The target is a serine/threonine-protein phosphatase from Advenella.

Target sequence: MAYVHTFDLNRVGRDFVVGDIHGHYTKLMHALDNVAFDAGQDRLFSVGDLVDRGTENEPVVNLIGTGWFFPVCGNHDDYAIRYHRIGRMDEDNYRRNGGSWFIETSTDKREKLVAQLERLPMAIEVATINGRIGIVHADVPCRHWNNLERYLTSKSGRQRVMWSRDRFERQDTTRVDGVDHVIVGHNCHPDIITLGNVHHIDTGGWLPDEHKGHFTLLEISKPGLL

Starting nanobody binder, numbered sequentially along the chain: DVQLQESGGGLVQAGGSLRLSCAASGSISSFETVGWWRQAPGKEREFVARITVGFPPELADSVKGRFTISIDSAENTLALQMNRLKPEDTAVYYCFAANSFLYWGQGTQVTVSS

This is the structural model for those sequences.
């Protein structure tokens, strides 16, 4: 199957993209209620990182396949997959990065959760009135969006899409060609940070209340994106 | 909260070696990614090397075969071994560590004389 999942224009409702969720199901549902989200007509895309750190990880994972929730795979979703499938992740490191919930659950339950997480694509492309919108968790590993499927055939390409911080570390304003906008999470910041045509929307909705983070729920189906 | 401190910089002749160290206020092995960037005068900051948990180390093409990145568990430090140094390696070297946030050190000067 393709690593990039493509969605046509939504002709009946709205499209939103949400930043990193990290097991905050109740807060996510509240954010959707605040925009009167209609699961029968509206679509919610996600930059990934559905799990770790929060306390409601299974409810968030269970949104996969509902027909209105469309996440990409984030590095914390990949943490869980790799921990269970290949054992390459240091257990102590994973715990310190919010993975205790997964480590401490039964092997049978881990298998079911990972089977759901493995359904996540590496990237999403959505047709909108604002043009073609790309969604990846972290970074686009190539100059031109149309080359992304080829890059994702390699482990290195998949690693970079989910784990890279290069654009943010460099403050790199180079545009990703072949797409009008790219929406990512991964790098937490109180404001949306735009570098070229790449919009970083992890505004810390998953942070403890004393940090005053919020979910960015970006409506991509209305005129004048951003 | 997270503080990173580099050490080991200095002046060295071309062809020589230096070992940089980075200490963190917490455990260096607890981050998702740790690494080194450098900035030469009048240039943009550039990637040197990093370790991402569960993946092989990554090095910039310009330093492959000459530099080695490692975590020293006994000293709780991130290290950069720099061999066969060239004048173009002259820069301020910054340690970084990352999870959902990025943390940078203050930098240490490396000067390679011809």
């Amino acid at each position: 199957m393709a690593y990039v999942h493509t969605f046509d224009l939504n002709r009946v409702g709205r499209d939103f993209v949400v930043g990193d969720i990290h097991g905050h199901y109740t807060k996510l549902m509240h954010a959707l209620d605040n925009v009167a989200f209609d699961a029968g007509q509206d679509r919610l895309f996600s930059v990934g990182d559905l799990v770790d750190r929060g306390t409601e990880n299974e409810p968030v994972v269970n949104l996969i396949g509902t027909g209105w929730f469309f996440p990409v795979c984030g590095n914390h979703d990949d943490y869980a997959i790799r921990y269970h499938r290949i054992g390459r992740m240091d257990e102590d490191n994973y715990r310190r990065n919010g993975g205790s919930w997964f480590i401490e659950t039964s092997t049978d339950k881990r298998e079911k959760l990972v089977a759901q997480l493995e359904r996540l694509p590496m990237a999403i492309e959505v047709a909108t009135i604002n043009g073609r919108i790309g969604i990846v968790h972290a970074d686009v590993p190539c100059r031109h969006w149309n080359n992304l499927e080829r890059y994702l055939t390699s482990k290195s390409g998949r690693q970079r899409v989910m784990w890279s911080r290069d654009r943010f570390e460099r403050q790199d304003t180079t545009r990703v060609d072949g797409v009008d906008h790219v929406i990512v999470g991964h790098n937490c910041h109180p404001d949306i940070i735009t570098l070229g045509n790449v919009h970083h929307i992890d505004t810390g909705g998953w942070l403890p209340d004393e940090h005053k983070g919020h979910f960015t729920l970006l409506e991509i189906s209305k005129p004048g994106l951003l | 909260d997270v503080q990173l401190q580099e050490s080991g910089g200095g002046l060295v002749q071309a062809g020589g070696s230096l070992r940089l160290s980075c200490a963190a206020s917490g455990s260096i092995s607890s981050f998702e990614t740790v690494g080194w960037w450098r900035q030469a005068p009048g240039k943009e900051r550039e990637f040197v090397a990093r370790i991402t948990v569960g993946f092989p180390p990554e090095l910039a093409d310009s330093v492959k075969g000459r530099f080695t990145i490692s975590i020293d568990s006994a000293e709780n430090t991130l290290a950069l071994q720099m061999n066969r140094l060239k004048p173009e390696d002259t820069a301020v070297y910054y340690c970084f560590a990352a999870n959902s946030f990025l943390y940078w050190g203050q930098g240490t000067q490396v000067t390679v004389s011809s």

All structures and outcomes below are computed predictions that no experiment has checked.

## Design 1

The binder takes three substitutions: threonine 52 to leucine, phenylalanine 55 to tyrosine and asparagine 99 to arginine. In CDR2, Thr52 rests on target Trp163, and Phe55 on Arg82, Gln159 and Trp163. In CDR3, the Asn99 backbone hydrogen-bonds to target Arg165.

The set is predicted to be very harmful. No reliable binding pose emerges, so the cause is unclear.

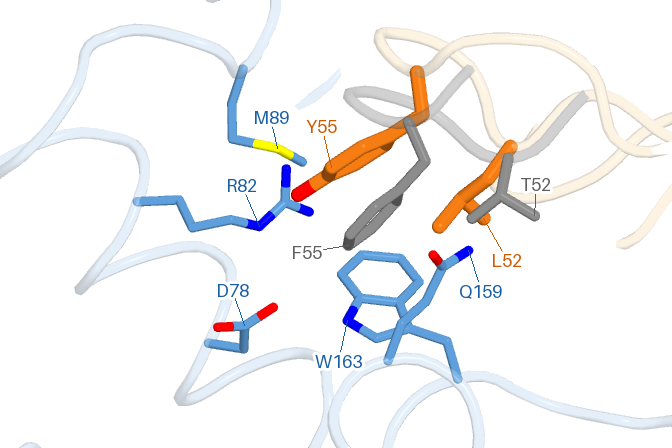
Substitutions Phe55 to tyrosine and Thr52 to leucine, overlaid on the earlier pose, with old side chains gray, new ones orange and target residues, including Trp163, blue. Each close-up shows one of several predicted models, with close polar atoms joined by dashes; the description keeps to bonds found in a majority of the models.

## Design 2

Here glutamate 32 goes to tyrosine, threonine 52 to valine and leucine 102 to tyrosine. Glu32, in CDR1, forms salt bridges with target Arg53 and Arg165, hydrogen-bonds to Asn75 and His76, and lies against Tyr79 and Trp163. Thr52 touches target Trp163, and Leu102 covers Arg165, Phe168 and Glu169.

This too is predicted to be very harmful, with no dependable pose. Removing an acid from between two arginines is one plausible cause.

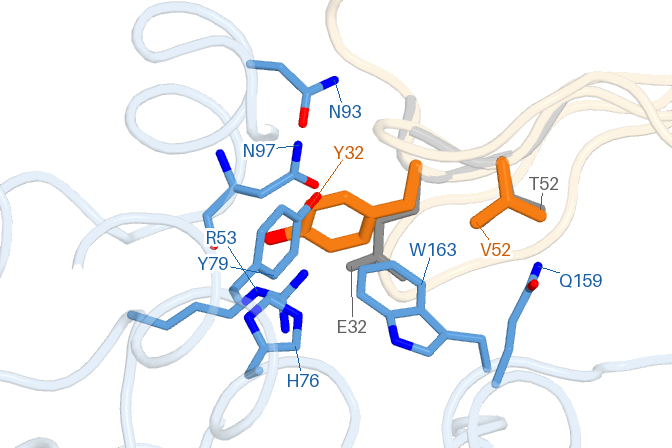
Glu32 to tyrosine and Thr52 to valine, overlaid on the earlier pose near target Arg53 and Trp163.

## Design 3

The only substitution is valine 53 to leucine. Val53 sits against target Tyr79, Asn93 and Trp163, and its backbone hydrogen-bonds to Arg82.

The prediction is a strongly harmful effect. Leucine keeps the packing but loses the hydrogen bond, and binder Glu32 leaves target Tyr79. The longer side chain probably displaces its surroundings.

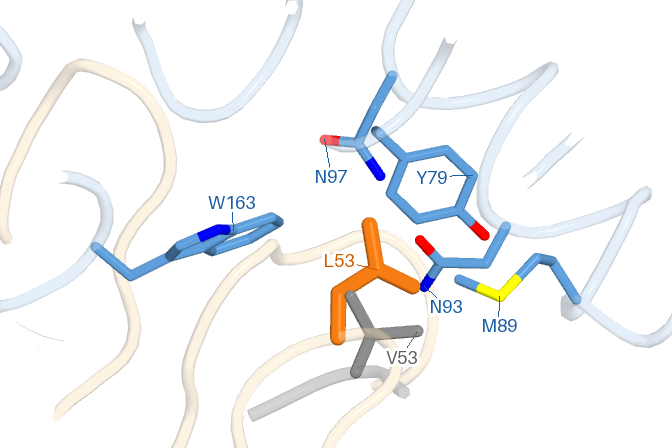
Val53 to leucine, with target Tyr79, Asn93 and Trp163.

## Design 4

This design changes arginine 50 to lysine, phenylalanine 101 to isoleucine and leucine 102 to isoleucine. Arg50 pairs with target Asp166 but lies near the like-charged Arg160. Phe101 contacts target Cys188 and Leu207, and Leu102 contacts Arg165, Phe168 and Glu169.

Together they are predicted to be harmful. Lys50 keeps the salt bridge and Ile102 the packing, but Ile101 only grazes target Cys188, making the lost ring the likeliest cause.

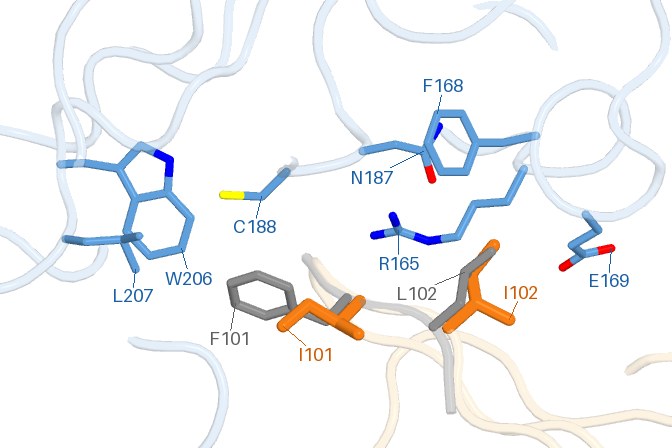
Leu102 and Phe101 to isoleucine, with target Phe168, Cys188 and Leu207.

## Design 5

In CDR1, serine 27 goes to aspartate, serine 30 to alanine and glutamate 32 to serine. Ser27 brushes target Arg96, Ser30 rests on it and makes a backbone hydrogen bond to Asn97, and Glu32 bridges Arg53 and Arg165.

These are predicted to be very harmful, and the model cannot place the binder reliably. As in design 2, the acid at 32 is gone, though not in isolation.

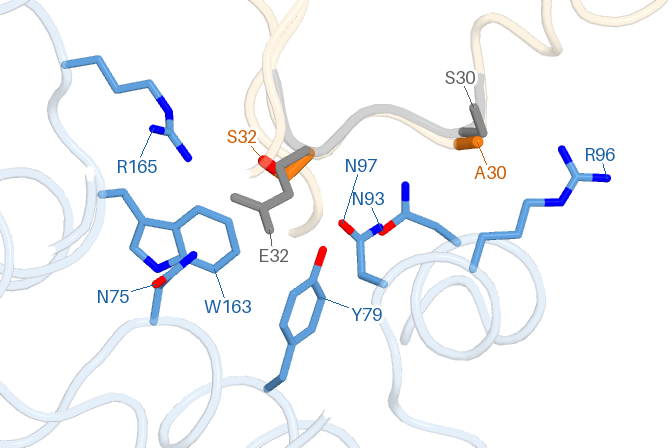
Glu32 to serine and Ser30 to alanine, with target Arg96, Asn97 and Arg165.

## Design 6

A single substitution takes leucine 102 to serine, replacing a side chain that lies across target Arg165, Phe168 and Glu169.

It is predicted to be helpful, and this design becomes the template, the basis for further substitutions. Ser102 hydrogen-bonds to target Glu169, while binder Trp37 stops doing so. A hydroxyl may suit that carboxylate in this setting.

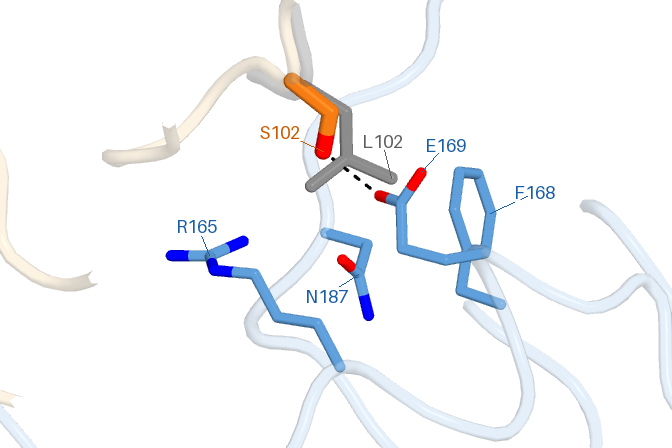
Leu102 to serine, with target Arg165, Phe168 and Glu169.

## Design 7

Next, serine 29 goes to glycine, serine 100 to aspartate and serine 102 to leucine. These serines hydrogen-bond to target Asn93, Arg53 and Glu169, respectively. Ser100 also touches Trp206 and pairs backbones with Cys188.

The combination is predicted to be harmful. Asp100 gains a salt bridge to target Arg53 but approaches Asp20, Asp49 and Asp202, and Leu102 undoes the previous gain. Either charge repulsion or that reversal could be responsible.

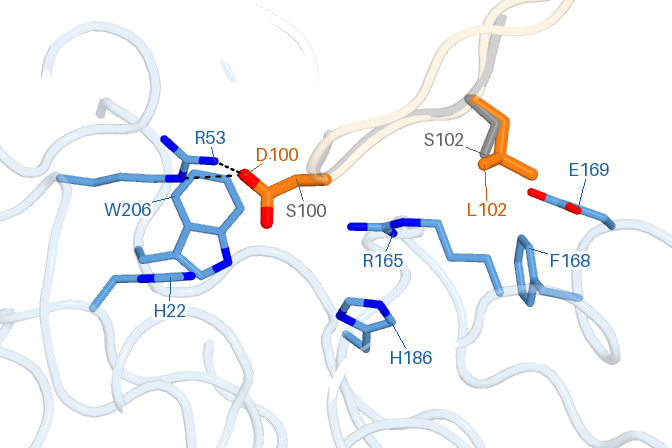
Ser100 to aspartate and Ser102 to leucine, with target Arg53, Glu169 and Trp206.

## Design 8

Changing threonine 52 to serine removes a methyl group from a residue resting on target Trp163.

The loss is predicted to be harmful. Ser52 only skims target Gln159 and Trp163, suggesting that the methyl supplies useful nonpolar contact.

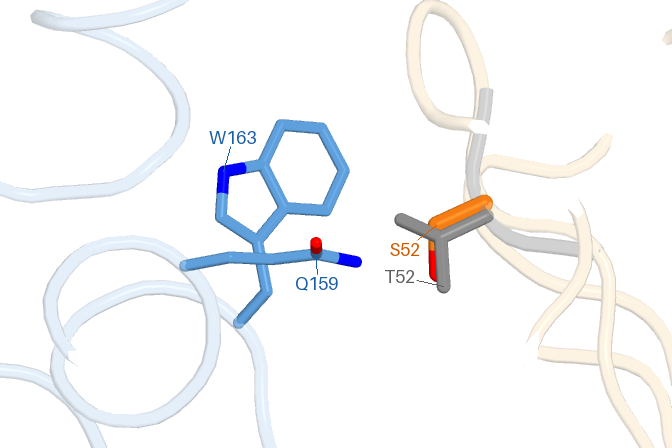
Thr52 to serine, with target Gln159 and Trp163.

## Design 9

Now serine 29 to glycine is tried alone. Ser29 hydrogen-bonds to target Asn93 through its backbone.

This is predicted to be harmless, with no real gain, so the template stays. Glycine keeps the bond, which needs no side chain. Design 7's setback therefore probably involves its other substitutions.

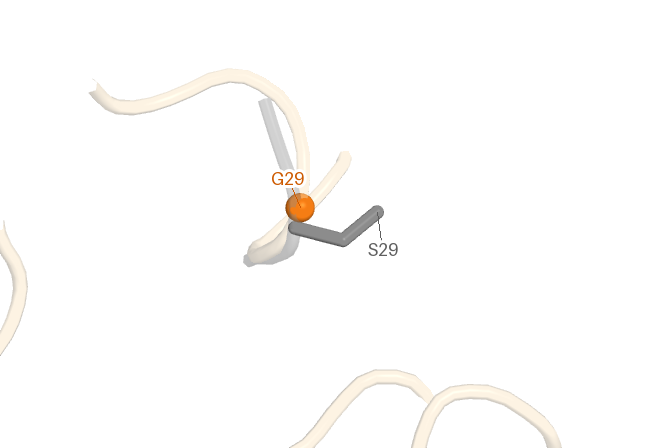
Ser29 to glycine, with no target residue near enough to draw.

## Design 10

Substituting phenylalanine 55 to isoleucine removes a ring that lies against target Arg82, Gln159 and Trp163.

A very harmful effect is predicted. Ile55 no longer reaches target Arg82, and binder Glu58 loses a hydrogen bond to target Gln159. A flat ring probably covers this surface better than a branched chain.

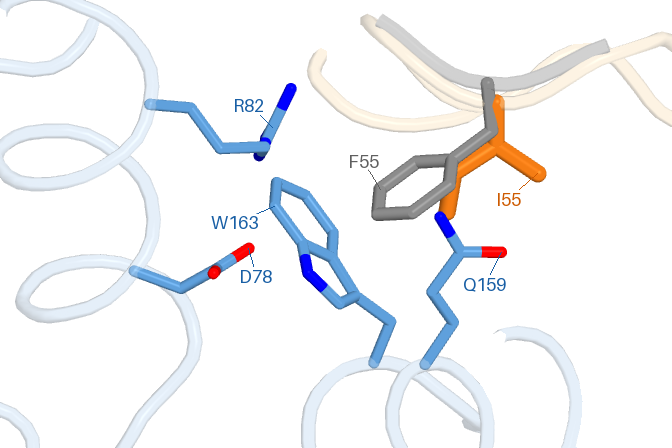
Phe55 to isoleucine, with target Arg82, Gln159 and Trp163.

## Design 11

This design combines glutamate 32 to aspartate, glycine 54 to phenylalanine and serine 100 to aspartate. Glu32 bridges target Arg53 and Arg165, Gly54 scarcely meets Arg82, and Ser100 hydrogen-bonds to Arg53.

The trio is predicted to be helpful and becomes the template. Phe54 packs against target Tyr79, Arg82, Met89 and Trp163. Asp32 keeps the Arg165 salt bridge, while Asp100 takes over Arg53 despite nearby target aspartates. The new hydrophobic contact is an appealing explanation, but no substitution is isolated.

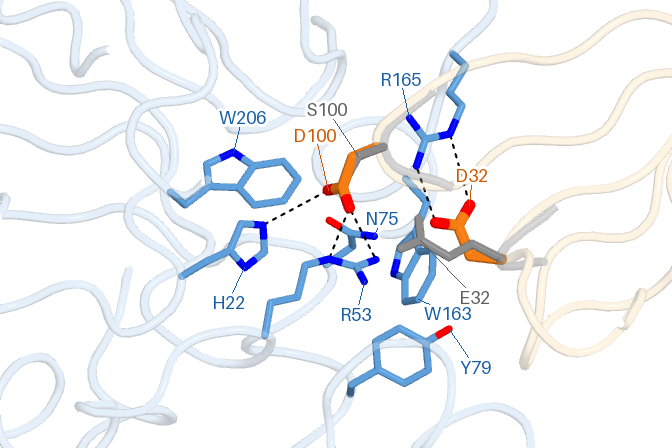
Ser100 and Glu32 to aspartate, with target Arg53, Trp163 and Arg165.

## Design 12

The substitution aspartate 32 to asparagine neutralizes a residue that touches target Trp163 and pairs with Arg165.

It is predicted to be harmful. Asn32 gains contact with target Tyr79 and a hydrogen bond to Asn97 but loses the salt bridge. As the shapes are similar, charge is probably what matters.

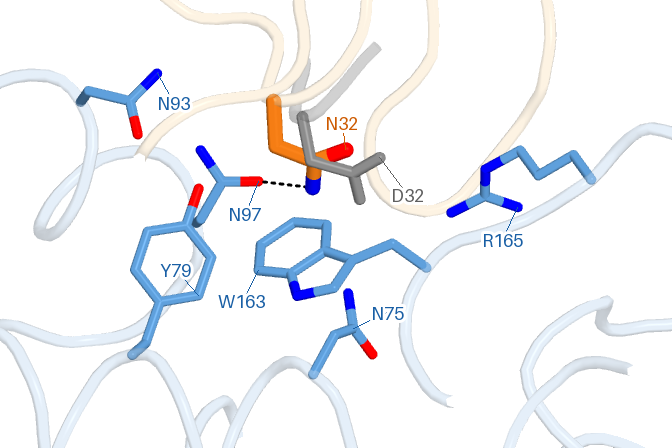
Asp32 to asparagine, with target Tyr79, Asn97 and Arg165.

## Design 13

Here serine 29 goes to glycine, aspartate 32 to glutamate and serine 102 to leucine. The old residues bond to target Asn93, Arg165 and Glu169, respectively.

The result is predicted to be harmful. Glu32 recovers its original polar network, but Leu102 trades a hydrogen bond for packing, and binder Thr52 leaves target Trp163. With Asp100 already serving target Arg53, the longer acid may be redundant.

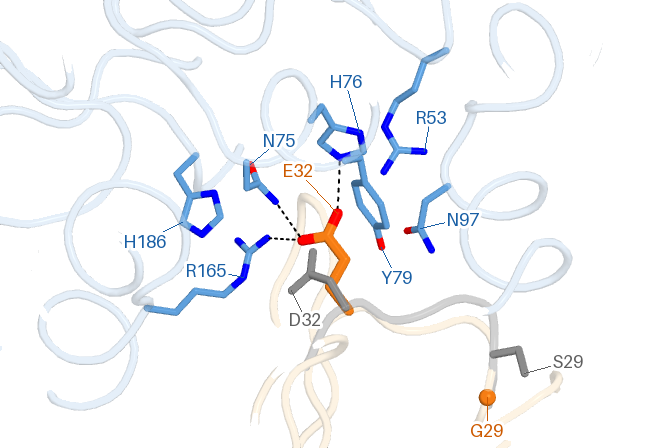
Asp32 to glutamate and Ser29 to glycine, with target Arg53, His76 and Arg165.

## Design 14

The substitutions are phenylalanine 55 to tyrosine, phenylalanine 96 to tyrosine and serine 102 to isoleucine. Phe55 contacts target Arg82, Gln159 and Trp163. Phe96 rests on target Glu169, to which Ser102 hydrogen-bonds.

Jointly, they are predicted to be harmful. Tyr96 hydrogen-bonds to target Glu169, but Ile102 packs only against Arg165, and Tyr55 loses Arg82. The losses may outweigh the new bond.

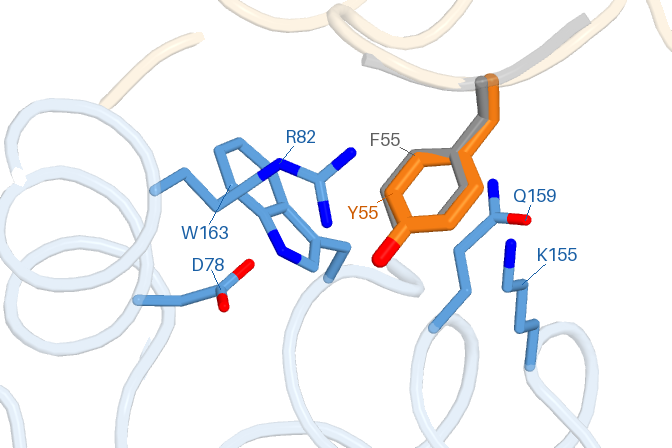
Phe55 to tyrosine, with target Arg82, Gln159 and Trp163.

## Design 15

This design changes phenylalanine 31 to leucine, phenylalanine 54 to glycine and phenylalanine 101 to isoleucine. The Phe31 backbone bonds to target Asn93, Phe54 fills the patch around Tyr79 and Met89, and Phe101 touches Cys188 and Leu207.

Removing these rings is predicted to be very harmful, leaving no credible pose. Lost hydrophobic packing is a likely cause, though no single ring can be blamed.

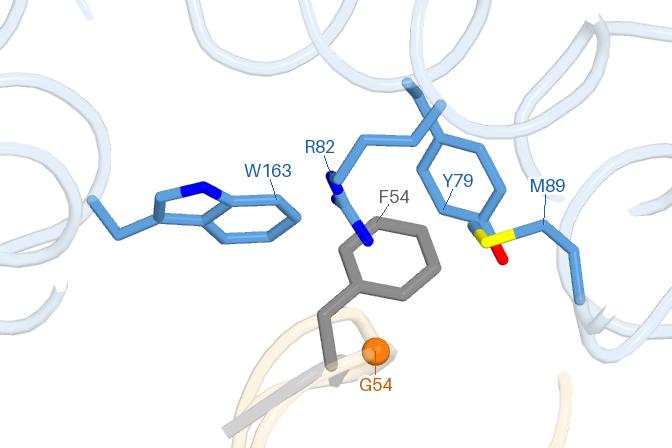
Phe54 to glycine, with target Tyr79, Arg82, Met89 and Trp163.

## Design 16

Now serine 29 goes to glycine, phenylalanine 96 to serine and serine 102 to leucine. Ser29 bonds to target Asn93, while Phe96 and Ser102 both contact Glu169.

This combination is predicted to be helpful and becomes the template. Gly29 keeps its bond, Ser96 hardly reaches target Glu169, and Leu102 covers Phe168 and Glu169. Binder Arg50 packs against target Asp166 and escapes Arg160. Leu102 has appeared in less successful designs, so its value probably depends on context; the smaller residue at 96 may give it room.

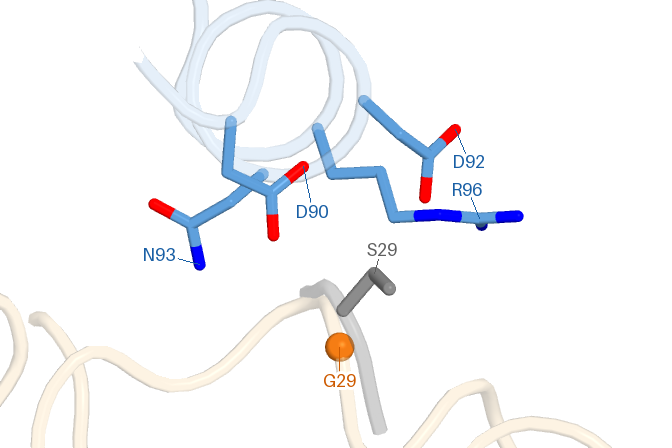
Ser29 to glycine, with target Asn93 and Arg96.

## Design 17

In CDR1, serine 27 goes to aspartate, glycine 29 to glutamine and phenylalanine 31 to asparagine. Ser27 rests on target Arg96, and the other two make backbone hydrogen bonds to Asn93.

The predicted effect is strongly harmful. Asp27 gains a salt bridge to target Arg96, but Asn31 loses its bond to Asn93 and binder Ser30 its bond to Asn97. The Phe31 ring may help hold the loop in shape.

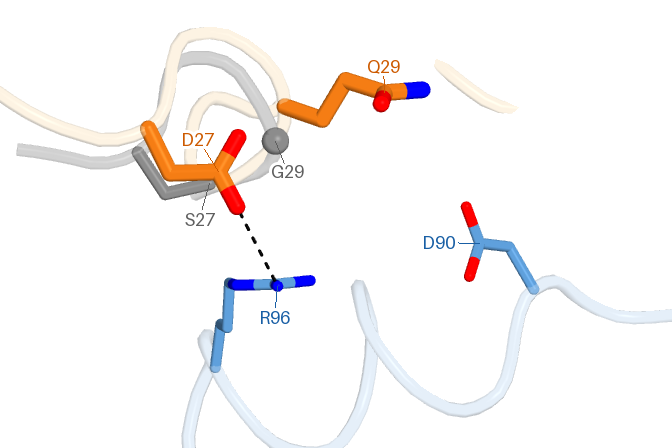
Gly29 to glutamine and Ser27 to aspartate, with target Asp90 and Arg96.

## Design 18

The substitution serine 27 to histidine enlarges a residue lying against target Arg96.

It is predicted to be harmless but no improvement, and is not kept. His27 adds a hydrogen bond to target Arg96 while binder Ser30 loses its bond to Asn97, so the two may cancel.

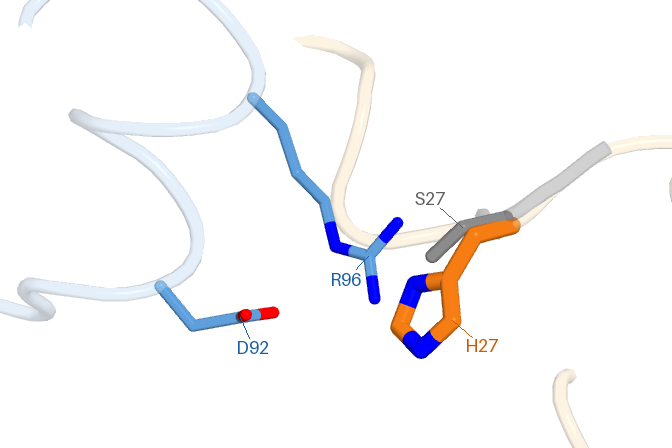
Ser27 to histidine, with target Asp92 and Arg96.

## What the target favors

Design 16 is the best overall, predicted to be far better than the start. It carries Gly29, Asp32, Phe54, Ser96 and Asp100, with position 102 back to leucine.

Its sequence: DVQLQESGGGLVQAGGSLRLSCAASGSIGSFDTVGWWRQAPGKEREFVARITVFFPPELADSVKGRFTISIDSAENTLALQMNRLKPEDTAVYYCSAANDFLYWGQGTQVTVSS

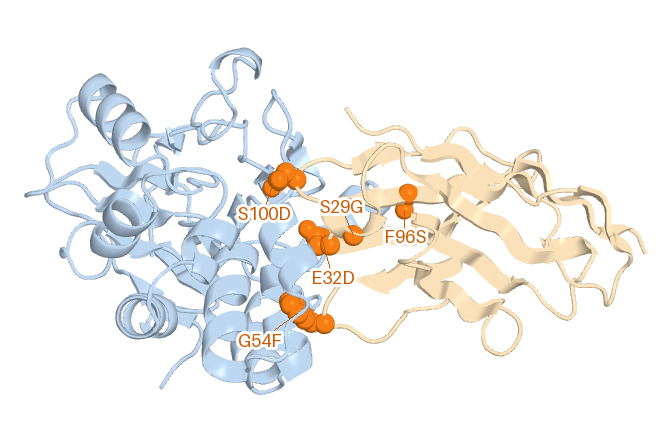
The final complex, with the target pale blue, the binder pale orange and changed side chains as orange spheres.

The predictions favor close packing by CDR2 around target Trp163, with valine at binder position 53, phenylalanine at 55 and threonine rather than serine at 52. Phe54 extends this patch toward target Met89, although it is never tested alone.

They also favor an acid at binder position 32 facing target Arg165. In the best design, binder Asp100 pairs with target Arg53, Arg50 with Asp166 and Glu169, and Glu58 with Arg160. Binder Phe101 covers target Cys188 and Leu207, while backbone bonds hold CDR1 to Asn93 and Asn97. Positions 27 and 29 tolerate some change, and the choice between serine and leucine at 102 appears to depend on its surroundings.

On these predictions, avoid neutralizing position 32, lengthening Val53, trimming Thr52 or replacing Phe55 with isoleucine, and be wary of removing the rings at 31, 54 and 101.